Researcher: The target is a hemerythrin-like domain-containing protein from the Telluria group. The site mixes aromatic rings with acidic and hydroxyl groups, along helices and a loop near the chain's end. How does a nanobody cover those rings while still giving the polar groups partners?

The target sequence is: METRKRHAALFDALTRLTHVPDAHVAKGLLELTEAIEFEFRLADERMEAAGCPGLHAQREWRARMLGALHRAAPSATSGNMRDIRHMVAMLPYWLYDHFSTIEAVLPANHPACPATVWH

The starting nanobody is: QVQLAESGGGLVQAGGSLRLSCAASGRTNSILRMGWFRQAPGKERDFVAGIRLFSGSIYYADSVKGRFTITRDNYKNTLYLQMDSLKPEDTAVYYCKGIVFIAGTWTDEDVWGQGTLVTVSS

Predicted structure:
């Protein structure tokens, strides 16, 4: 599945970012942010097309995440490395939770998005 | 290696209240979602209420909306279910469920508590 291959590649890149030297983390984070933005746009289009309830809340979450990512890259050069490393370590958890939800509610042969999805 | 422990079950008269607790221990930073399910005798385990820990989104089954409230204490890694206006139909074993991220395999797994019995007498 094309989406699963892109997500696997994204998560491999996140894992590699945890191991780069401090001097390189800002550039790596910027490149991953661009890939994350692309995946967020695709997820948004799928949810909108399916008429998913809660799209506004999802857009707010994604916007907060992107804002944090864009703020973090300049901070890497300002000495706030501990917070940046923590965020990079948590990104796989946050992104997995987000994307696995979308895959659960929008299968390939899908009806309209259900009203509530916790699972 | 996440463990969940429920408490707070008991016997209560219809119209009464109970508060259930689910304490998480172990690798609690790996927990993505926590929720409550219940199983009445002869029935399947049904969703009651749950929360997504990172977004804070809260979900309720239609049968409990307005009567049950989910809250959490992030510092204690404890999820609470406040059950008000209890009915005999709420009688069940209540289970806490966690969905735990497995980073190395890019998957998740379910973790369940042992259950706590709630009996609502008419």
């Amino acid at each position: 599945m094309e989406t699963r291959k892109r997500h696997a590649a994204l998560f491999d890149a996140l894992t590699r970012l945890t191991h780069v030297p401090d001097a390189h983390v800002a550039k790596g984070l910027l490149e991953l942010t661009e890939a994350i933005e692309f995946e967020f746009r695709l997820a948004d289009e799928r949810m909108e097309a399916a008429g998913c309830p809660g799209l506004h809340a999802q857009r707010e979450w994604r916007a907060r995440m992107l804002g944090a990512l864009h703020r973090a890259a300049p901070s890497a050069t300002s000495g706030n490395m501990r917070d940046i490393r923590h965020m990079v370590a948590m990104l796989p958890y946050w992104l997995y939770d987000h994307f696995s939800t979308i895959e659960a509610v929008l299968p390939a042969n899908h009806p309209a998005c259900p009203a509530t999805v916790w699972h | 290696q996440v463990q969940l422990a429920e408490s707070g079950g008991g016997l209560v008269q219809a119209g009464g209240s109970l508060r259930l607790s689910c304490a998480a221990s172990g690798r609690t930073n790996s927990i993505l979602r926590m929720g409550w399910f219940r199983q009445a005798p002869g029935k399947e385990r049904d969703f009651v209420a749950g929360i997504r820990l990172f977004s804070g989104s809260i979900y309720y089954a239609d049968s409990v909306k307005g009567r049950f409230t989910i809250t959490r204490d992030n510092y204690k890694n404890t999820l609470y279910l406040q059950m008000d206006s209890l009915k005999p139909e709420d009688t069940a074993v209540y289970y806490c469920k966690g969905i735990v991220f497995i980073a190395g395999t890019w998957t998740d797994e379910d973790v369940w508590g042992q259950g706590t019995l709630v009996t609502v007498s008419s």

Modeller: All the structures and binding effects here come from computation rather than measurement. Numbering runs sequentially along each chain, not by an antibody scheme. At the start, the binder's CDR1 and CDR3 lie against the target's helical Tyr93 and Tyr96, while framework and CDR residues surround the target's loop residue Trp118. Each mutant is compared with the incumbent, the best design so far.

Researcher: Take D108E in CDR3. The binder's Asp108 rests against the target's Tyr96 and hydrogen-bonds to it through both backbone and side chain.

Modeller: This mutant is predicted to bind far worse. Glu108 still touches Tyr96 but forms no hydrogen bond with it. The binder's Arg33 also loses its bond to the target's Ser100, though the binder's Tyr59 reaches the target's Ala115. In this setting, the extra methylene may upset a closely spaced polar contact.

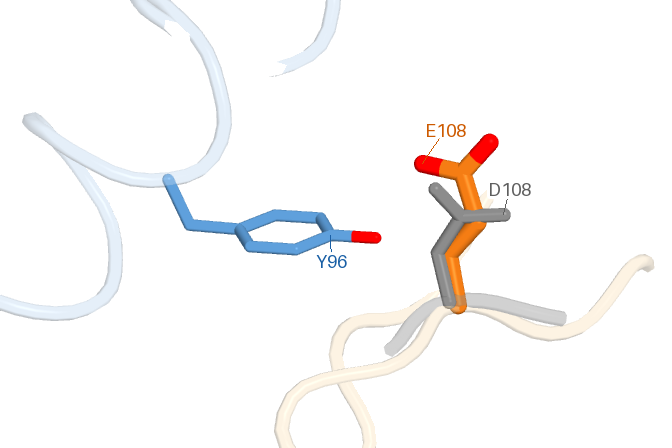
D108E beside the target's Tyr96, with the old side chain in gray, the new one in orange and target residues in blue. Throughout, dashed lines are the polar contacts of just the one model drawn; the discussion ignores those that don't recur across predictions.

Researcher: What about A103E? Ala103, also in CDR3, has no consistent contact with the target.

Modeller: Predicted binding is about the same, so the incumbent stays. Glu103 leans on the target's Tyr93 and hydrogen-bonds to it. The cost of taking a carboxylate partly out of water may offset that gain.

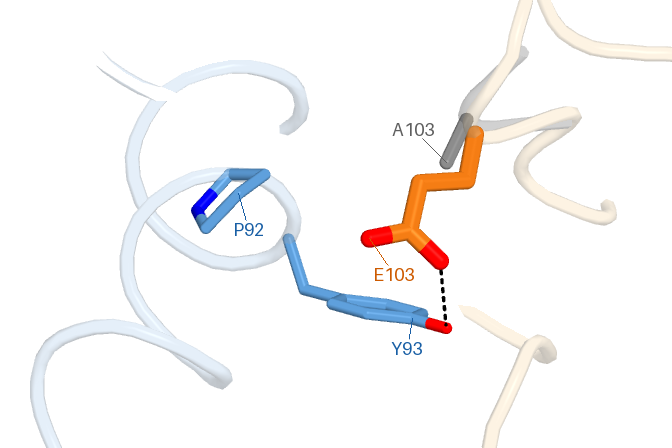
A103E with the target's Pro92 and Tyr93.

Researcher: In CDR1, Arg33 forms a salt bridge with the target's Asp97, bonds to Ser100 and the His119 backbone, and lies against Trp118. What does R33Y do?

Modeller: It underperforms in silico. Tyr33 keeps only the Trp118 contact. The binder's Leu32 shifts from the target's Tyr93 and Asp97 toward Trp118, and the binder's Met34 loses its backbone bond to Trp118. New CDR2 contacts with Asp97 apparently cannot make up for the lost polar network.

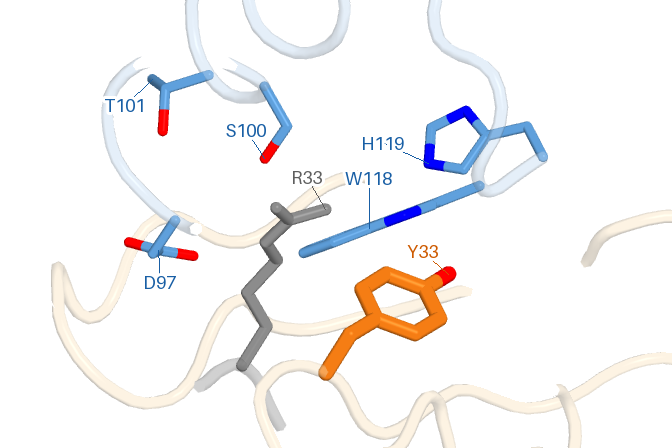
R33Y among the target's Asp97, Ser100, Thr101, Trp118 and His119.

Researcher: Suppose N29F is combined with D108E. Asn29 in CDR1 only grazes the target's Tyr93, and Asp108 has its bonds to Tyr96.

Modeller: The pair is predicted to destabilize the complex greatly. Phe29 settles against Tyr93, and Glu108 hydrogen-bonds to Tyr96, but no longer through its backbone. The binder's Arg52 loses its bond to the target's Val117 backbone. D108E alone suffers a similar setback, so Phe29 need not be at fault.

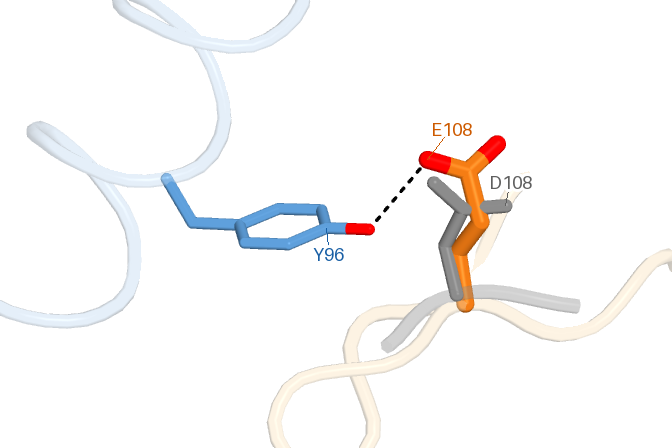
The D108E substitution of this pair, beside the target's Tyr96.

Researcher: Consider R52I in CDR2. Arg52 makes a salt bridge with the target's Asp97, touches Thr101 and Trp118, and hydrogen-bonds to Thr101 and the backbone of Val117 and Trp118.

Modeller: The mutant underperforms badly in silico, and no reliable binding arrangement emerges. Arginine's long, charged side chain links the target's helix to its loop. Isoleucine offers neither the reach nor the hydrogen-bond donors, which probably explains the loss.

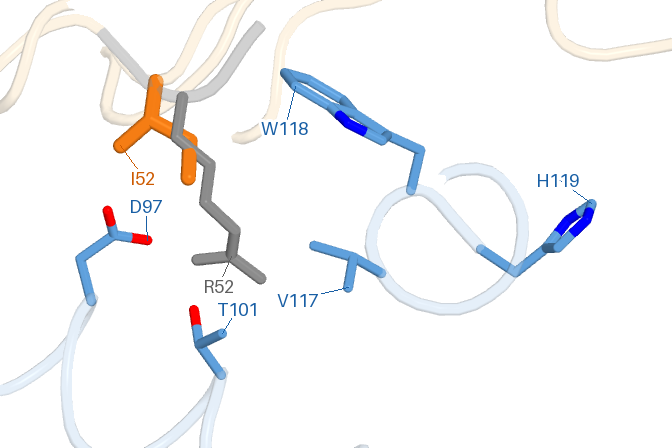
R52I with the target's Asp97, Thr101, Val117, Trp118 and His119.

Researcher: And R52K with D108N? Lysine keeps the charge at that helix-to-loop link, and asparagine keeps the size of the aspartate on the target's Tyr96.

Modeller: Predicted binding is much worse. The binder's placement is too uncertain to read contacts from, and with both sites altered, the loss cannot be divided between them.

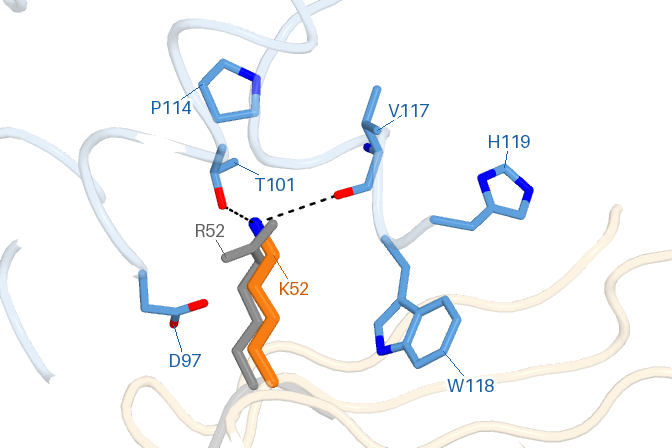
R52K from this pair, near the target's Asp97, Thr101, Pro114 and Val117 to His119.

Researcher: R52Y with D108T puts hydroxyl groups at the same positions, replacing the partners of the target's Asp97 and Tyr96.

Modeller: This too is predicted to destabilize the complex severely, with no trustworthy geometry. Tyrosine cannot form arginine's salt bridge, a plausible contributor, but the effect of threonine is not separated out.

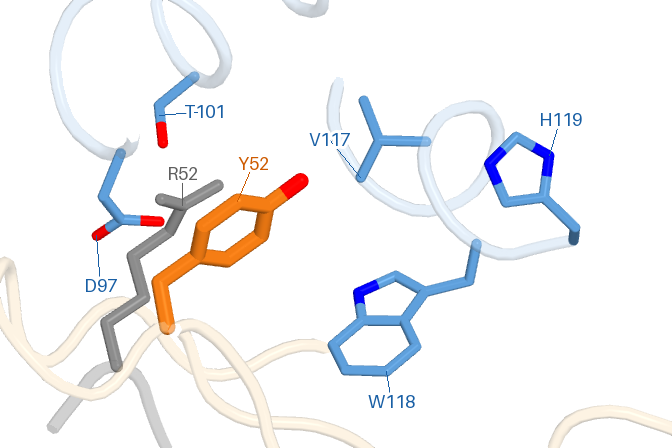
R52Y from this pair, near the target's Asp97, Thr101 and Val117 to His119.

Researcher: Thr107 in CDR3 just brushes the target's Tyr96. How does T107R fare?

Modeller: It is level with the incumbent in silico. Arg107 remains marginal to Tyr96. The binder's Phe101 gains contact with the target's Phe11, and the binder's Trp106 with the target's His7, without evident benefit. Position 107 seems too peripheral for the charge to matter.

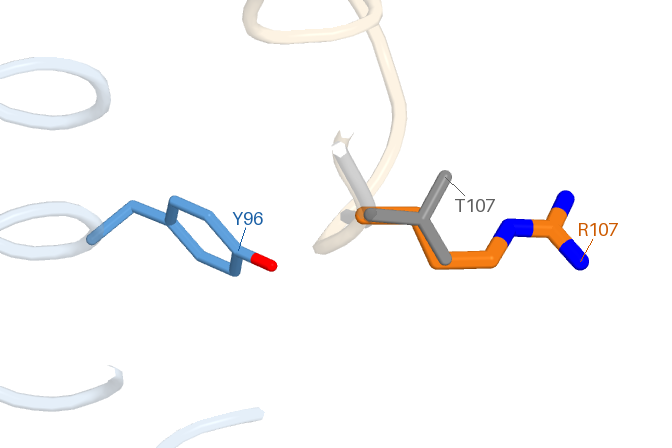
T107R near the target's Tyr96.

Researcher: What of I51A? Ile51 in CDR2 uses its backbone to hydrogen-bond to the target's Trp118.

Modeller: Predicted binding hardly changes. Ala51 only skims Trp118, and the binder's Trp106 comes off the target's Tyr96. The large side chain looks dispensable, although the contacts don't explain why those losses cost so little.

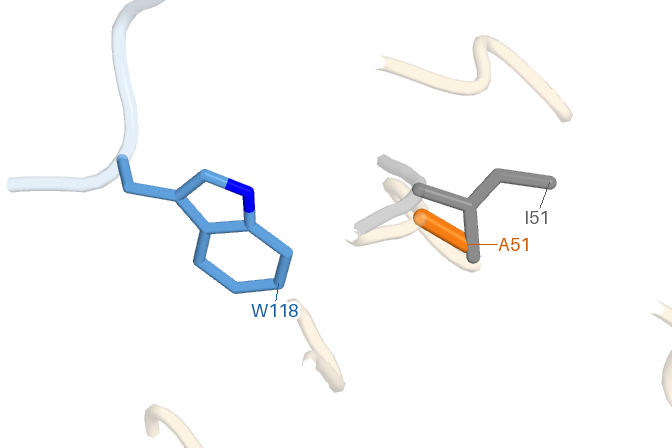
I51A beside the target's Trp118.

Researcher: Now R52K alone, replacing the arginine that joins the target's Asp97 and Thr101 to its loop.

Modeller: It is predicted to bind worse. Lys52 touches Trp118 and bonds to the target's backbone at Pro114 and Val117, but leaves Asp97 and Thr101. The binder's Arg33 also loses its bonds to the target's Ser100 and His119. Charge alone seems insufficient: a broad guanidinium can serve helix and loop together, whereas lysine's amine serves only the loop here.

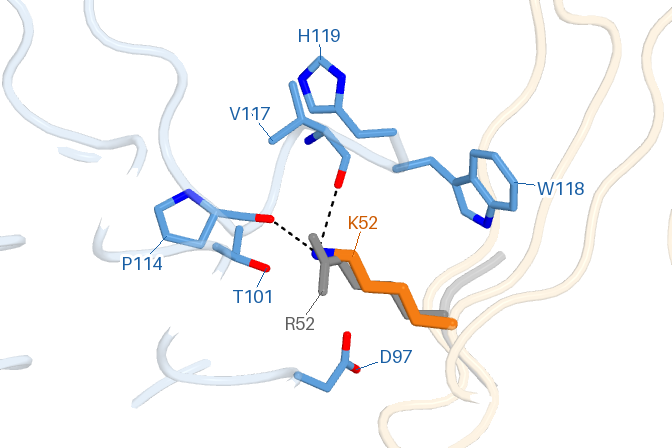
R52K with the target's Asp97, Thr101, Pro114 and Val117 to His119.

Researcher: T107S removes a methyl group from the threonine at the edge of the target's Tyr96. Does that register?

Modeller: The prediction is essentially unchanged. Ser107 makes the same glancing contact. Like the arginine result, this suggests a tolerant position.

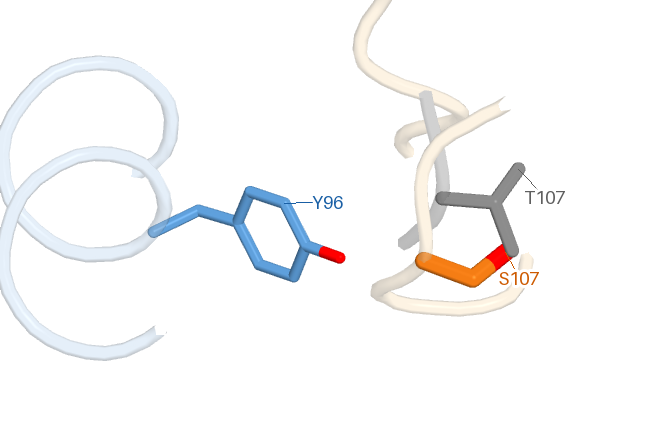
T107S near the target's Tyr96.

Researcher: Take N29Q with L32H in CDR1. Asn29 grazes the target's Tyr93, while Leu32 sits against Tyr93, Tyr96 and Asp97.

Modeller: The mutant underperforms by a wide margin in silico, and its position on the target is unresolved. A polar imidazole may fit poorly where leucine lies against the tyrosine rings, but neither substitution is examined alone.

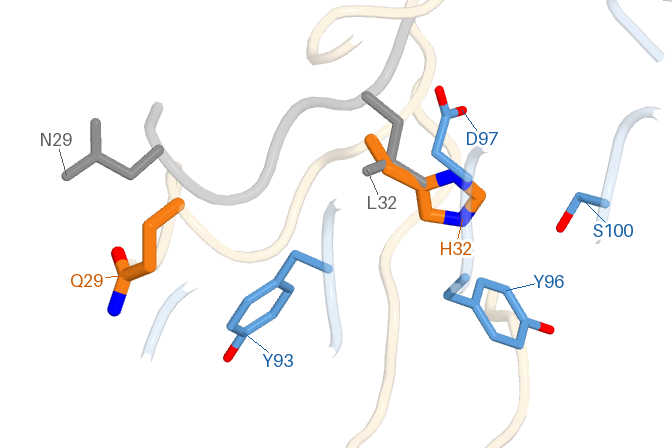
N29Q and L32H with the target's Tyr93, Tyr96, Asp97 and Ser100.

Researcher: How about F101L with A103E? The binder's Phe101 covers the target's Pro92, Tyr93 and Tyr96, and Ala103 has no steady partner.

Modeller: Together they are predicted to stabilize the complex, and this mutant becomes the incumbent. Leu101 keeps both tyrosines but releases Pro92, and Glu103 touches and hydrogen-bonds to Tyr93. The binder's Trp106 leaves Tyr96, meets the target's Ala8 and bonds to its Asp12. The smaller leucine may let CDR3 settle against that other helix. Since A103E alone is neutral, leucine appears to matter, either by itself or in cooperation with the glutamate.

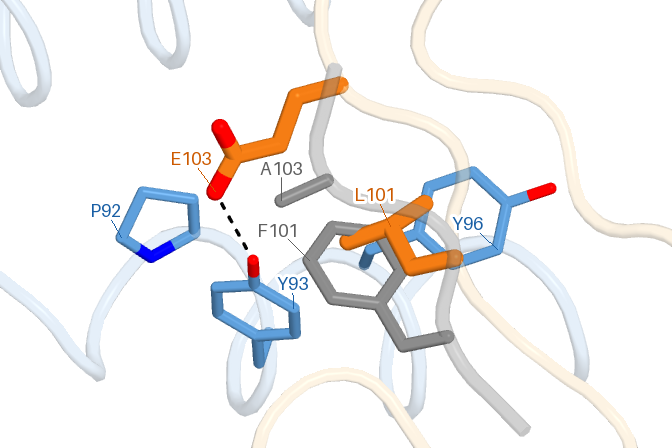
F101L and A103E with the target's Pro92, Tyr93 and Tyr96.

Researcher: From that design, what do R52A and L101D do? Arg52 still spans helix and loop, and Leu101 lies on the target's Tyr93 and Tyr96.

Modeller: They are predicted to bind much worse, with no dependable model of the complex. Alanine removes arginine's polar network, and aspartate puts a charge against aromatic rings. Either could be costly.

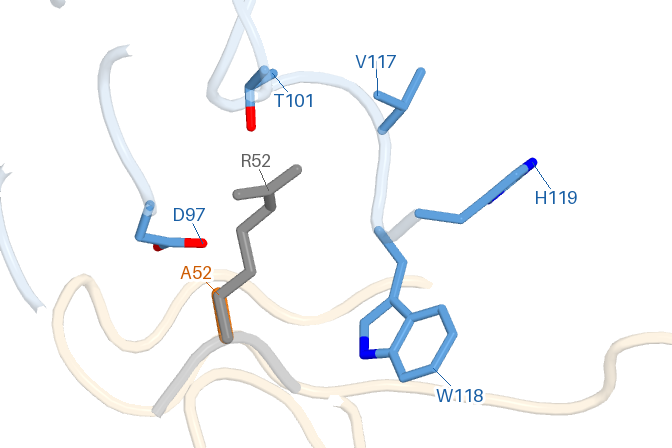
R52A, with the mutant overlaid on the earlier design's pose, near the target's Asp97, Thr101 and Val117 to His119.

Researcher: Consider I51V with Y59S in CDR2. Ile51 has its backbone bond to the target's Trp118. Tyr59 lies along Ala115 through Trp118 and bonds to the Val117 backbone.

Modeller: In silico it is about even with the incumbent, which stays. Val51 keeps the backbone bond, but Ser59 has no lasting target contact. The binder's Arg33 and Met34 also lose bonds to the target's His119 and Trp118, respectively. The contacts don't account for this tolerance, but Tyr59 may contribute less than its footprint suggests.

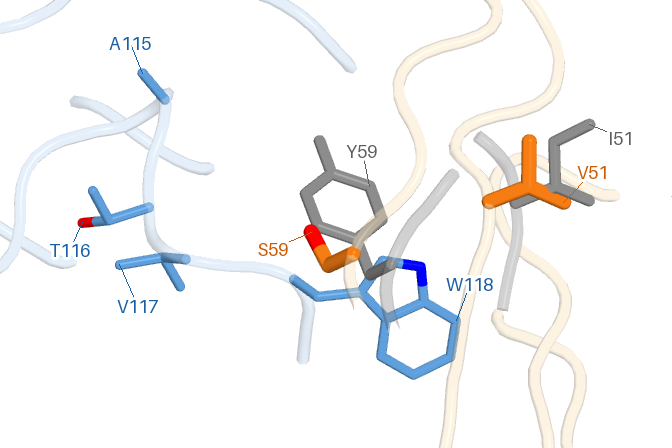
I51V and Y59S with the target's Ala115, Thr116, Val117 and Trp118.

Researcher: What about N29F without another substitution? In the incumbent, Asn29 makes only faint contact with the target's Met90 and Tyr93.

Modeller: It outperforms in silico and is carried forward. Phe29 rests against both residues, and methionine and tyrosine offer good nonpolar surfaces for a phenyl ring. That probably outweighs what is lost: the bonds from the binder's Arg33 to the target's Ser100 and His119, and the close fit of the binder's Glu103 against Tyr93.

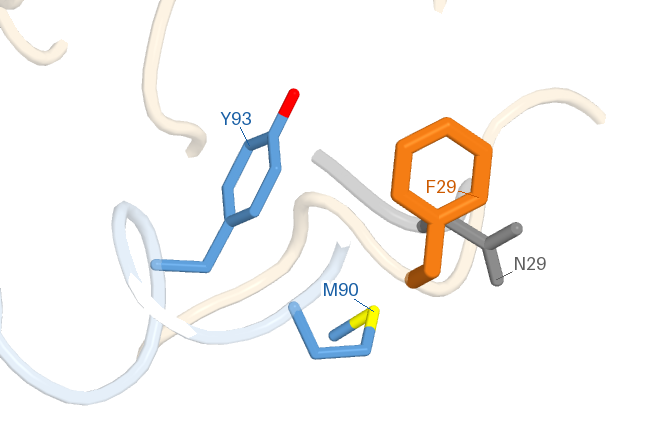
N29F with the target's Met90 and Tyr93.

Researcher: And D108E in this background? Asp108 touches the target's Tyr96 and hydrogen-bonds to it, though now only through its side chain.

Modeller: Here it is predicted to bind better, making a new incumbent. Glu108 keeps both interactions. The binder's Arg52 gains a bond to the target's Ser100, and the binder's Phe54 meets the target's Asp97. Meanwhile, the binder's Leu32 leaves Tyr93 and Asp97, and Arg33 gives up its salt bridge.

The earlier D108E mutants, with or without Phe29, lack Leu101 and Glu103 and sacrifice a backbone bond to Tyr96. That bond is already absent here, so the altered CDR3 may accommodate the longer side chain. The contacts alone don't establish why it gains.

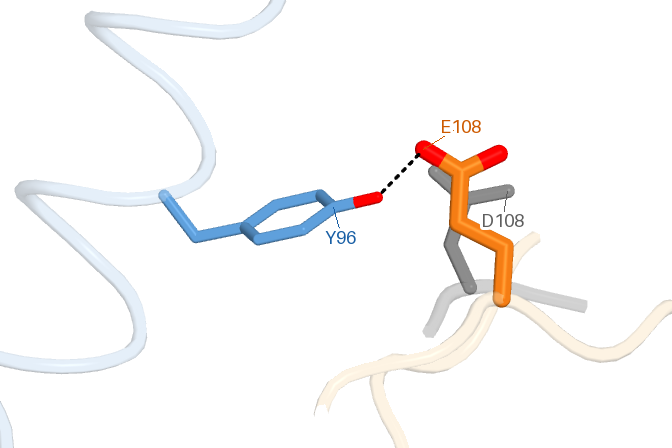
D108E beside the target's Tyr96, in the design carrying Phe29, Leu101 and Glu103.

Researcher: L101I swaps the leucine on the target's Tyr93 and Tyr96 for its isomer. What happens?

Modeller: The substitution is predicted to destabilize the complex, so leucine stays. Ile101 touches the same tyrosines, leaving no obvious explanation in the contacts. Branching nearer the backbone may suit the loop or the rings less well.

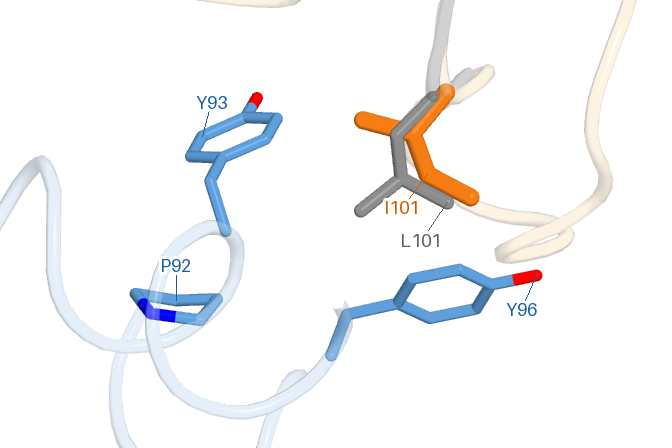
L101I with the target's Pro92, Tyr93 and Tyr96.

Researcher: Which design is best overall?

Modeller: The one carrying N29F, F101L, A103E and D108E. It is predicted to bind far better than the starting nanobody, and its interface is modelled with confidence.

Its sequence is: QVQLAESGGGLVQAGGSLRLSCAASGRTFSILRMGWFRQAPGKERDFVAGIRLFSGSIYYADSVKGRFTITRDNYKNTLYLQMDSLKPEDTAVYYCKGIVLIEGTWTEEDVWGQGTLVTVSS

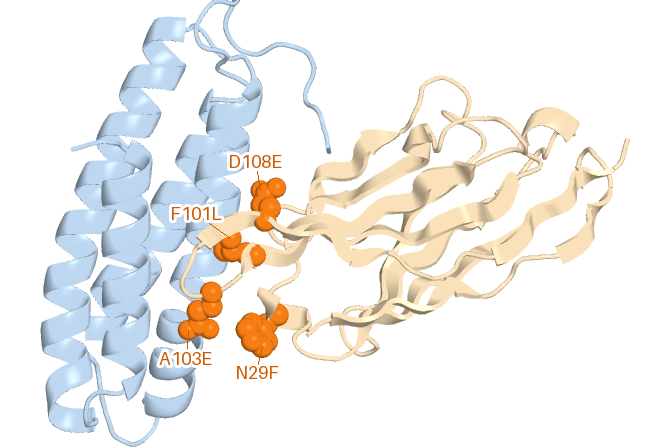
The final complex, with the target in pale blue, the binder in pale orange and side chains that differ from the start as orange spheres.

Researcher: So what does this target want from a binder?

Modeller: The predictions favor arginine at binder position 52, facing the target's Asp97, Ser100 and Thr101. Even lysine falls short. Arginine is also preferred to tyrosine at 33, which helps enclose the target's Trp118 alongside the binder's Phe37, Phe47, Lys97 and Ile99.

On the helical patch, they favor phenylalanine at 29 against the target's Met90 and Tyr93, and leucine at 101 against Tyr93 and Tyr96. Glutamate at 103 bonds to Tyr93, while the binder's Trp106 reaches the target's Ala8, Phe11 and Asp12. Position 108 suits an acidic partner for Tyr96, with glutamate favored only once Phe29, Leu101 and Glu103 are present.

Positions 51, 59 and 107 appear tolerant of the substitutions examined. The predictions argue against replacing Arg52 or putting isoleucine at 101 and, less certainly, against polar side chains at 32 or 101, where the target presents its tyrosine rings.